Engineer: The target is a terminase from Halanaerobium: MSRKIGRTKDNELIKVYSAAEKYVVDIDSVTIGQFDTPGKAEEVAKVEMLRSYGLDYEQAREIVNSNIIISYNFLSDWKEKTDQKVEVVQKGKKWITKINGAYRGEADTKEDAERTADFILVSKQHPKWTVQQCWDYVDQERGS

The starting binder is a nanobody: EVQLVESGGGLVQAGGSLRLSCVASGIDTSNIMMAWYRQPPGNERDWVATIILRYTLYADSVKGRFTVSRDNAKNTLYLQMNSLEPEDTATYYCWDDLNGIWGQGTLVTVSS

The predicted pose of the binder on its target:
Amino acid sequence: MSRKIGRTKDNELIKVYSAAEKYVVDIDSVTIGQFDTPGKAEEVAKVEMLRSYGLDYEQAREIVNSNIIISYNFLSDWKEKTDQKVEVVQKGKKWITKINGAYRGEADTKEDAERTADFILVSKQHPKWTVQQCWDYVDQERGS
Amino acid sequence: EVQLVESGGGLVQAGGSLRLSCVASGIDTSNIMMAWYRQPPGNERDWVATIILRYTLYADSVKGRFTVSRDNAKNTLYLQMNSLEPEDTATYYCWDDLNGIWGQGTLVTVSS
């Protein structure tokens, strides 16, 4: 199973996949390491992503091992023109928006969570539109 | 309700400086990843700078000229922009990565 982790500052794709009971980290199809657990492979991949932006190893590890939720989409993903898997799921009294498995936000209603998802997708599909143009489009398409 | 409100944009001559502010409400931003993006007229949004914990990251085009910072007591993210160039002309947006929320943006125009 191959999983995209993110992209380096130079827009190189970082992914982790399993092969022969190992977990392999690739950057643009170049293997940079293989590991015994998926957690270690993911840690290495995220550290390398952050290092590409100028952090040293210890700084990057501090971030990866913290409780901070990090979306690899914020740095490079907006130029990618791929289909996005949207999930809106209820957790308690909140509605969670996930895109490609990543937490993107929460709302008090399902409608607001879905509206957030629509905005994110429209923004990715129209990278030259302003934020306001994207919201106007979303509201128009939803009949609001 | 989580909101981000950017301010501080305006018209400035090349070589000048501006400081942008992003005031957050509805969420404590001290331990989340926040970022600045910009969108030049007719172009795609570009990443400018990110703050994670106490660490800051910059796009190559602004490194050394721009500084991102955060005042946790005021729940405010800043972008200090020095040595501005006409190519810095854009609408600047604050981004809350946890909630996936943009502000409305603030226009910066750098004249020659």

Where does it sit?

Analyst: Numbering sequentially along each chain, the binder's CDR2 covers a largely helical patch of the target, including Tyr53, Leu55, Glu62 and Ile63. CDR1, CDR3 and the framework meet a target loop running from Ile68 to Leu75. Nothing here has been made or assayed, so all structures and binding effects are predictions.

Engineer: What do Met33→Leu and Asn99→Asp do to the binder?

Analyst: They are predicted to impair binding. Met33 in CDR1 rests on the target's Ile70 and Phe74, while Asn99 in CDR3 has no stable partner. The variant cannot be placed reliably, so its contacts offer no explanation.

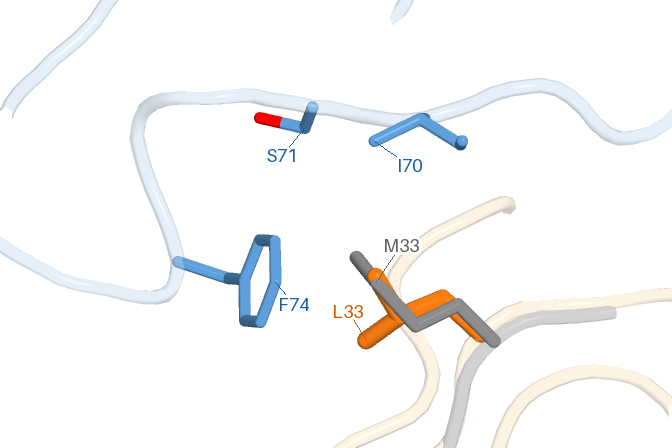
Met33→Leu overlaid on the parent pose near Ile70, Ser71 and Phe74, with the old side chain gray, the new one orange and target residues blue. Here and below, any dashes link polar atoms that lie close in one sampled model; the text counts only contacts that most of the models share.

Engineer: And Met33→Glu, Leu98→Phe and Gly100→Gln?

Analyst: Predicted binding is much stronger, and this becomes the parent sequence. Glu33 keeps methionine's packing and adds a hydrogen bond to the backbone of target Ser71. In CDR3, Phe98 retains leucine's contact with target Ile69, reaches Glu106 and pairs backbone to backbone with Gly105. Gln100 lies against the target's Arg104 and Ile120, where glycine made no lasting contact. Framework Arg45 and Asp46 also engage target Lys79. The broader interface probably helps, but no single mutation can take the credit.

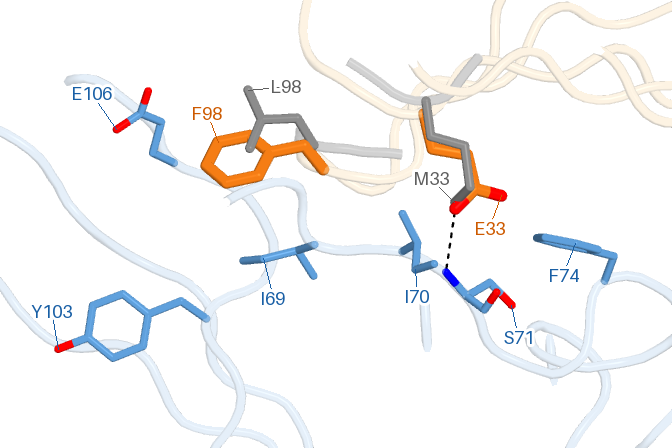
Met33→Glu and Leu98→Phe with target Ile69, Ile70, Ser71, Phe74 and Glu106.

Engineer: What about Arg54→Lys with Gln100→Asp?

Analyst: That design is a far poorer predicted binder. Arg54 in CDR2 forms a salt bridge with target Glu62, which lysine only grazes despite carrying the same charge. Asp100 gains a salt bridge to target Arg104 but loses Ile120. Both replacements are shorter, so reach may matter more than charge alone.

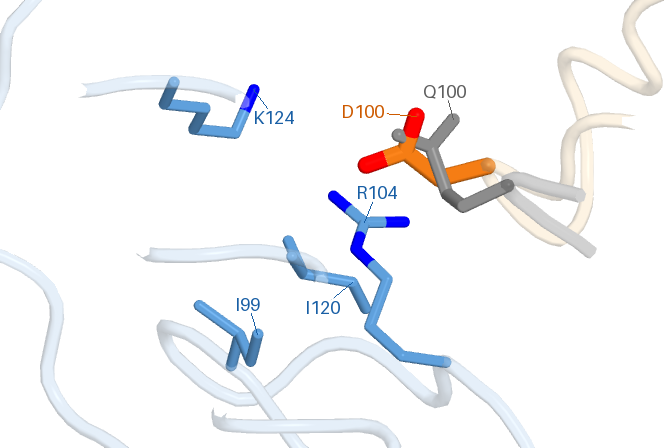
Gln100→Asp with target Ile99, Arg104, Ile120 and Lys124.

Engineer: How do Ile32→Val and Tyr55→Ser fare?

Analyst: They are expected to hurt badly, and no dependable pose emerges. Ile32 in CDR1 only brushes target Ile68. Tyr55 in CDR2, however, lies across the target's Leu55, Gln59, Glu62 and Ile63 and hydrogen-bonds to Glu62. Serine keeps a hydroxyl but lacks the ring, making it the likelier cause.

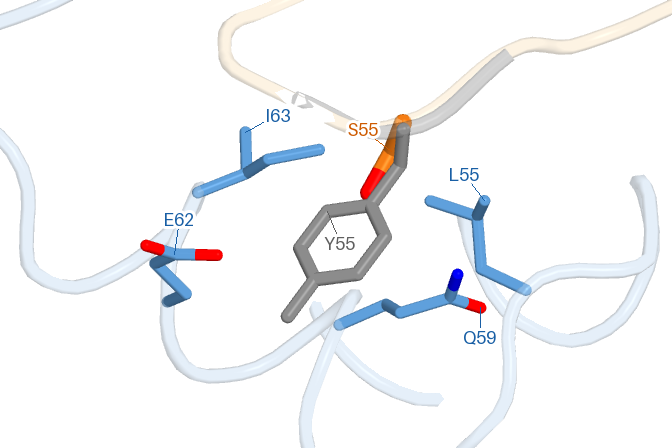
Tyr55→Ser with target Leu55, Gln59, Glu62 and Ile63.

Engineer: What does Asn99→Leu do alone?

Analyst: Predicted binding is weaker. In the current parent sequence, Asn99 hydrogen-bonds to the backbone of target Glu106, whereas leucine just skims Tyr103, Arg104 and Gly105. Binder Glu33 also loses target Phe74, and Gln100 loses Ile120. Leucine seems to gain too little packing to offset these changes.

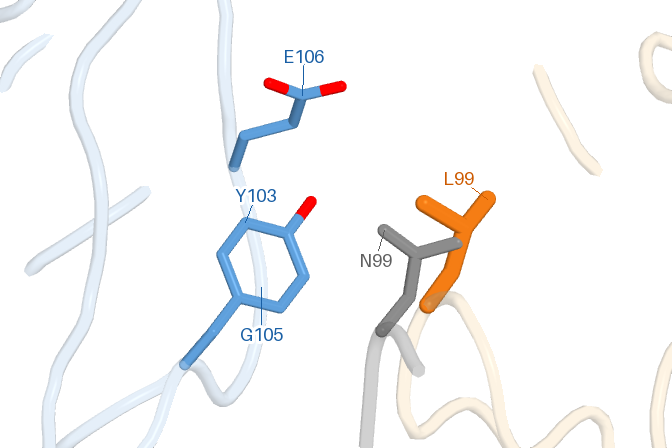
Asn99→Leu with target Tyr103, Gly105 and Glu106.

Engineer: Suppose we combine Tyr55→Gln and Ile101→Asn.

Analyst: The result is expected to be a much weaker binder, with an uncertain placement. Ile101 in CDR3 has no consistent target contact, so suspicion falls on position 55. Glutamine can donate a hydrogen bond but lacks tyrosine's broad, flat packing surface.

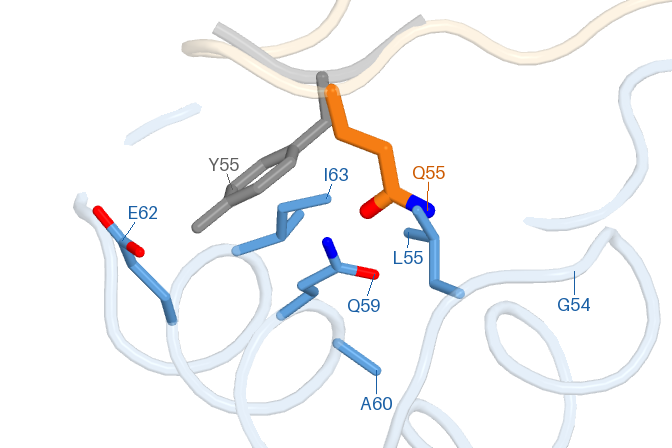
Tyr55→Gln overlaid on the parent pose near target Leu55, Gln59, Glu62 and Ile63.

Engineer: And Thr50→Val, Arg54→Pro and Tyr55→His, all in CDR2?

Analyst: Together they are predicted to impair binding severely, leaving the pose unresolved. Thr50 touches target Phe74, and valine is similar in shape. Proline removes the charge that pairs with target Glu62 and constrains the backbone, while histidine is shorter than tyrosine. Losing the hold on Glu62 is a plausible explanation.

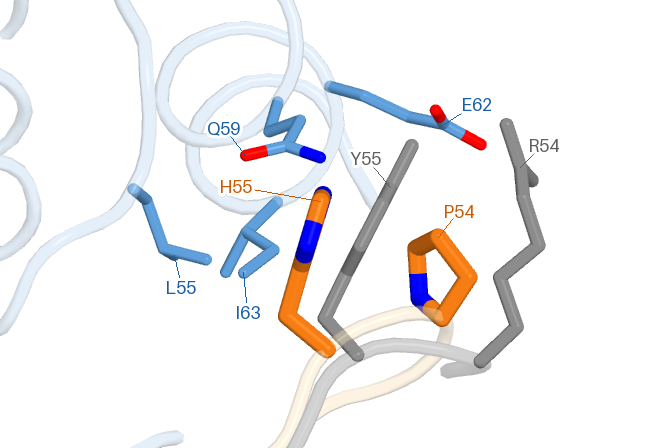
Tyr55→His and Arg54→Pro overlaid on the parent pose near target Leu55, Gln59, Glu62 and Ile63.

Engineer: What happens with Phe98→Glu?

Analyst: Predicted binding is far weaker, and the model settles on no clear arrangement. Phe98 lies against the target's Ile69 and Glu106. A carboxylate there would face a hydrophobic side chain and another acid, which probably explains the loss.

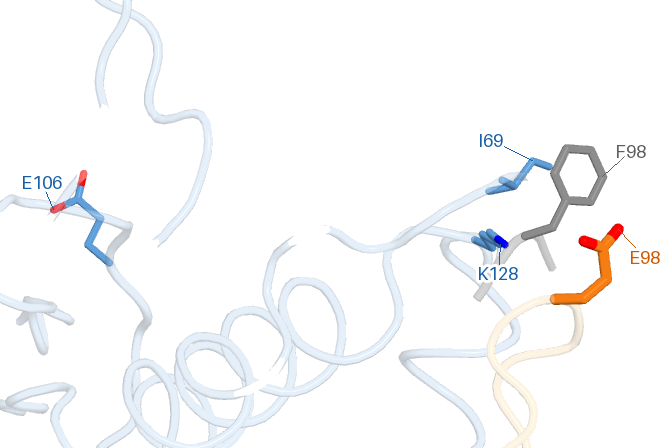
Phe98→Glu with target Ile69, Glu106 and Lys128.

Engineer: How about Glu33→Asp, Leu53→Met and Tyr55→Leu?

Analyst: This is a much poorer predicted binder, without a trustworthy pose. Aspartate may be too short to reach the backbone of target Ser71. Methionine replaces a CDR2 leucine nestled against the target's Glu62, Ile63 and Ile68, and leucine at 55 cannot supply tyrosine's hydrogen bond. Their effects cannot be separated.

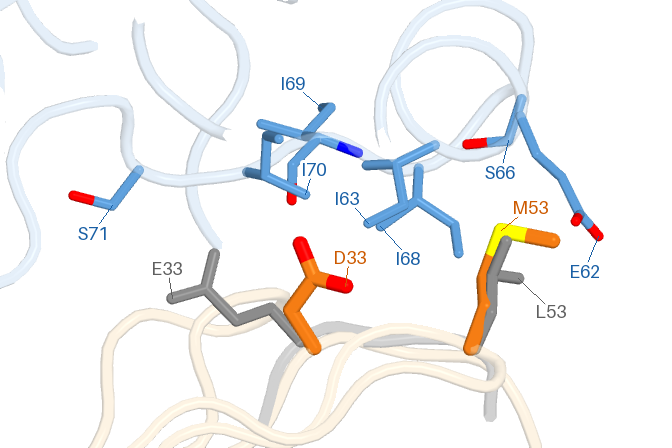
Glu33→Asp and Leu53→Met overlaid on the parent pose near target Glu62, Ile63, Ile68, Ile70 and Ser71.

Engineer: What about Tyr55→Trp by itself?

Analyst: It is expected to hurt greatly, and the binder's position becomes uncertain. With only this residue changed, an aromatic ring is evidently not enough. Tryptophan is bulkier and lacks the hydroxyl, so the site probably favors tyrosine's particular shape and its bond to target Glu62.

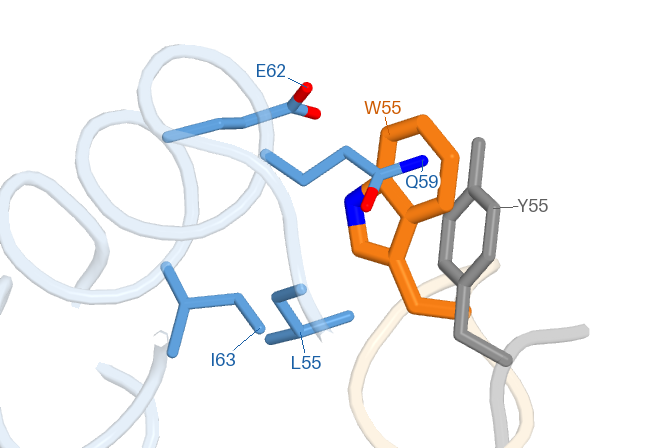
Tyr55→Trp with target Leu55, Gln59, Glu62 and Ile63.

Engineer: And Glu33→Leu alone?

Analyst: Predicted binding is much weaker, with no convincing pose. Leucine cannot make glutamate's hydrogen bond to target Ser71. Yet methionine holds a pose without that bond, so shape may matter too: a long, flexible side chain seems to fit beside the target's Ile70 and Phe74 better than a shorter, branched one.

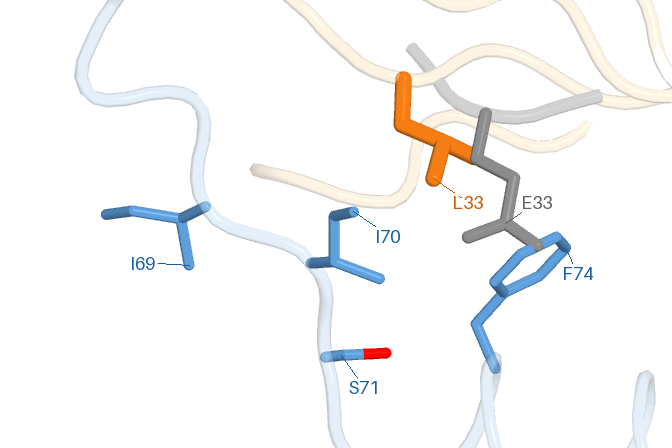
Glu33→Leu with target Ile69, Ile70, Ser71 and Phe74.

Engineer: What comes of Ile32→Met, Arg54→Trp and Leu57→Phe?

Analyst: They are predicted to impair binding substantially. Met32 loses the faint contact with target Ile68, and Trp54 leans on Glu62 without a salt bridge. In CDR2, Phe57 keeps leucine's contacts with the target's Tyr53 and Leu55 but trades Phe74 for Leu50. Binder Glu33 and Tyr37 also lose their packing and hydrogen bond, respectively, to Phe74, and Arg45 loses its bond to target Lys79. The extra bulk may shift the whole interface.

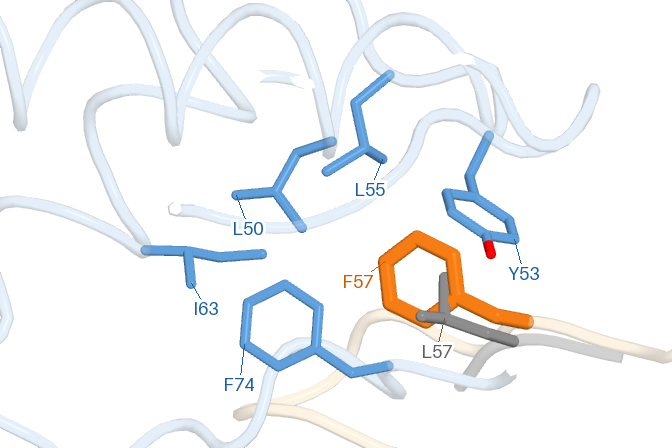
Leu57→Phe with target Leu50, Tyr53, Leu55, Ile63 and Phe74.

Engineer: And Arg54→Thr, Tyr55→Arg and Phe98→Tyr?

Analyst: That design is expected to be a far weaker binder, and its pose is unreliable. Moving arginine along by one residue apparently does not replace the original pair's hold on target Glu62. The hydroxyl added at 98, near target Ile69, cannot be judged separately.

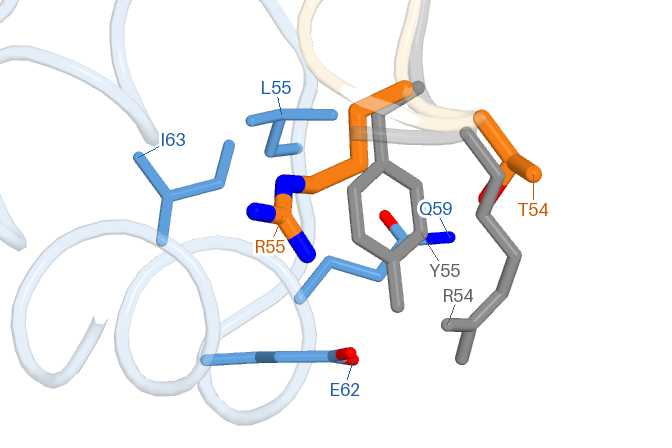
Tyr55→Arg and Arg54→Thr overlaid on the parent pose near target Leu55, Gln59, Glu62 and Ile63.

Engineer: What do Asp97→Gly and Asn99→Arg do in CDR3?

Analyst: They are predicted to improve binding, and both pass into the new parent sequence. Asp97 forms a salt bridge with target Arg104 but also sits near the like-charged Asp77. Glycine has neither interaction and only brushes Ser71, to which binder Glu33 gains another hydrogen bond. Arg99 gives up the bond to target Glu106 and approaches the positive Lys94. Binder Glu33 and Tyr37 lose contacts with target Phe74, and Gln100 with Ile120. Relief of the repulsion from Asp77 may help, but the contacts do not readily explain the gain.

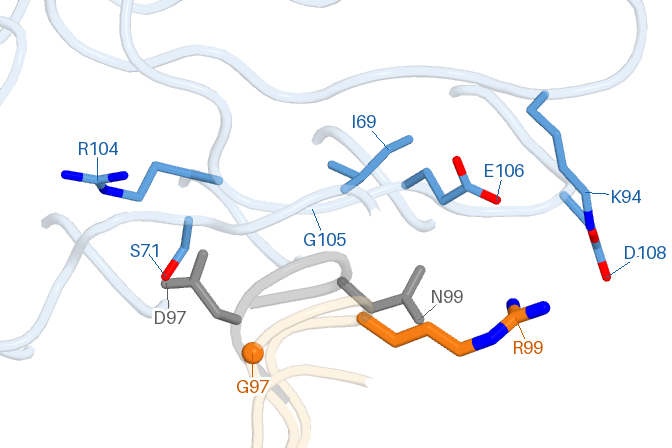
Asn99→Arg and Asp97→Gly with target Ser71, Lys94, Arg104 and Glu106.

Engineer: How do Ile52→Val, Leu57→Gly and Phe98→Gln compare with that?

Analyst: Predicted binding is far weaker. Val52 in CDR2 keeps the target's Ile63 and Ile70 but swaps Phe74 for Ile68. Gly57 abandons the target's Tyr53, Leu55 and Phe74, and Gln98 leaves Ile69 while hydrogen-bonding to Glu106. Binder Trp47, Tyr55 and Asp60 lose contacts too. Arg99 gains a salt bridge to target Asp108, but new polar contacts apparently cannot repay so much lost hydrophobic packing.

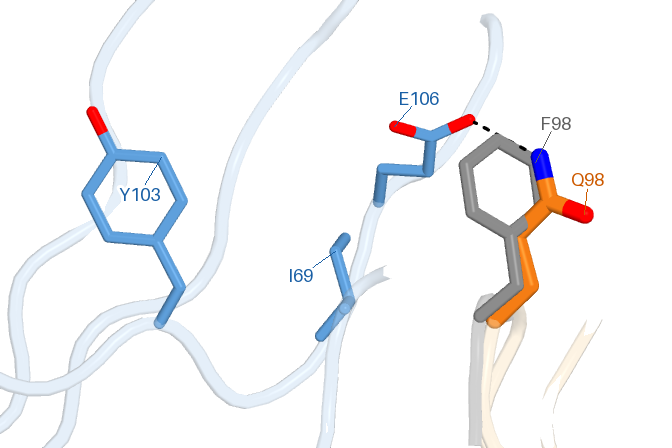
Phe98→Gln with target Ile69, Tyr103 and Glu106.

Engineer: What about Leu53→Tyr with Tyr55→Ile?

Analyst: The pair is expected to hurt considerably, and no firm placement emerges. Tyrosine at 53 may crowd the space leucine fills by the target's Ile63 and Ile68, while isoleucine at 55 lacks both the ring and the hydroxyl for Glu62. Either could be responsible.

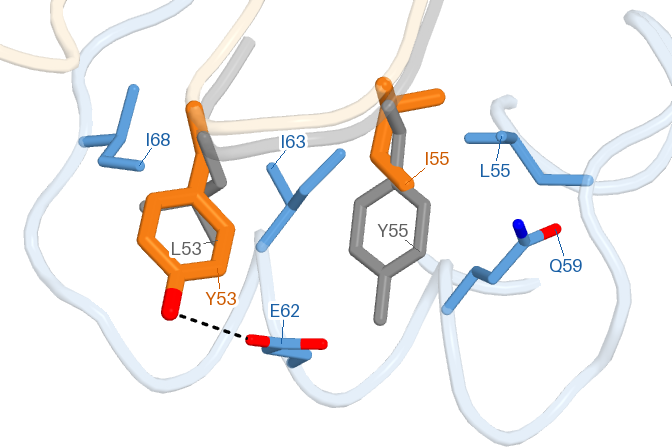
Tyr55→Ile and Leu53→Tyr with target Leu55, Gln59, Glu62, Ile63 and Ile68.

Engineer: And Gly97→Asn?

Analyst: It gives a better predicted binder and becomes the parent sequence. Where glycine only grazes target Ser71, asparagine hydrogen-bonds to the backbone of Ile69, and its own backbone bonds to Arg104. Binder Glu33 and Tyr37 regain target Phe74, and Glu44 meets Lys79, although Glu33 loses Ile70, Phe98 loses Glu106 and Asp46 loses its salt bridge. The neutral amide probably anchors CDR3 without bringing back aspartate's repulsion from target Asp77.

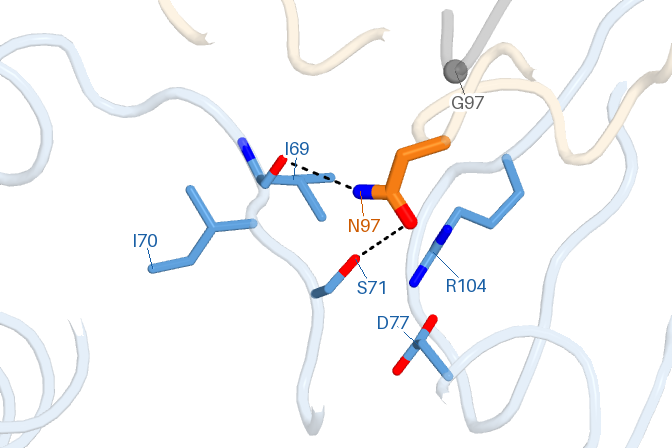
Gly97→Asn with target Ile69, Ser71, Asp77 and Arg104.

Engineer: What do Glu33→Pro, Tyr55→Ile and Leu57→Trp do?

Analyst: They are predicted to impair binding heavily, with no credible pose. Proline cannot make glutamate's bonds to target Ser71, and isoleucine cannot make tyrosine's to Glu62. Tryptophan may be too large for leucine's place against the target's Tyr53, Leu55 and Phe74. Blame cannot be assigned to any one of them.

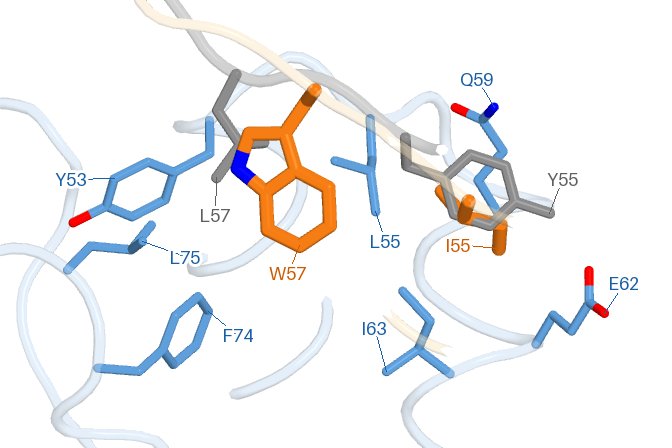
Tyr55→Ile and Leu57→Trp with target Tyr53, Leu55, Glu62, Ile63 and Phe74.

Engineer: Which design comes out best overall?

Analyst: The one carrying Met33→Glu, Asp97→Asn, Leu98→Phe, Asn99→Arg and Gly100→Gln. Its predicted binding is far stronger than the starting nanobody's, and its interface is modelled with confidence.

Its sequence is: EVQLVESGGGLVQAGGSLRLSCVASGIDTSNIEMAWYRQPPGNERDWVATIILRYTLYADSVKGRFTVSRDNAKNTLYLQMNSLEPEDTATYYCWDNFRQIWGQGTLVTVSS

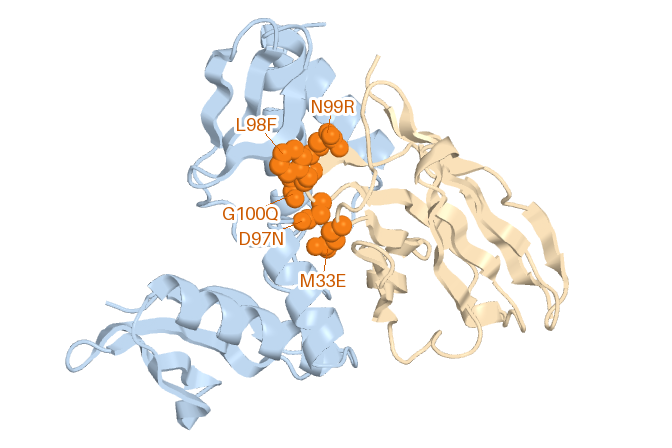
The final complex, with the target pale blue, the binder pale orange and side chains that differ from the start as orange spheres.

Engineer: So what does this target want from a binder?

Analyst: The predictions favor keeping CDR2 intact, with Arg54 and Tyr55 holding target Glu62, and medium-sized hydrophobic residues at 52, 53 and 57 covering the patch around it. Every design that replaces Tyr55 is a much poorer predicted binder, though only tryptophan is tried alone. Framework Tyr37, Arg45, Trp47 and Trp102 extend the interface over the target's Phe74, Trp78 and Val131.

They also favor a long side chain at binder position 33 that can hydrogen-bond to target Ser71, a neutral amide at 97, and phenylalanine at 98 against target Ile69. Gln100 reaches the target's Arg104 and Ile120, though its contribution, like that of Arg99, is never isolated. The changes to avoid are leucine at 33 or 99, glutamate at 98, and combinations that give up the hold on Glu62 or trade hydrophobic packing for scattered polar contacts.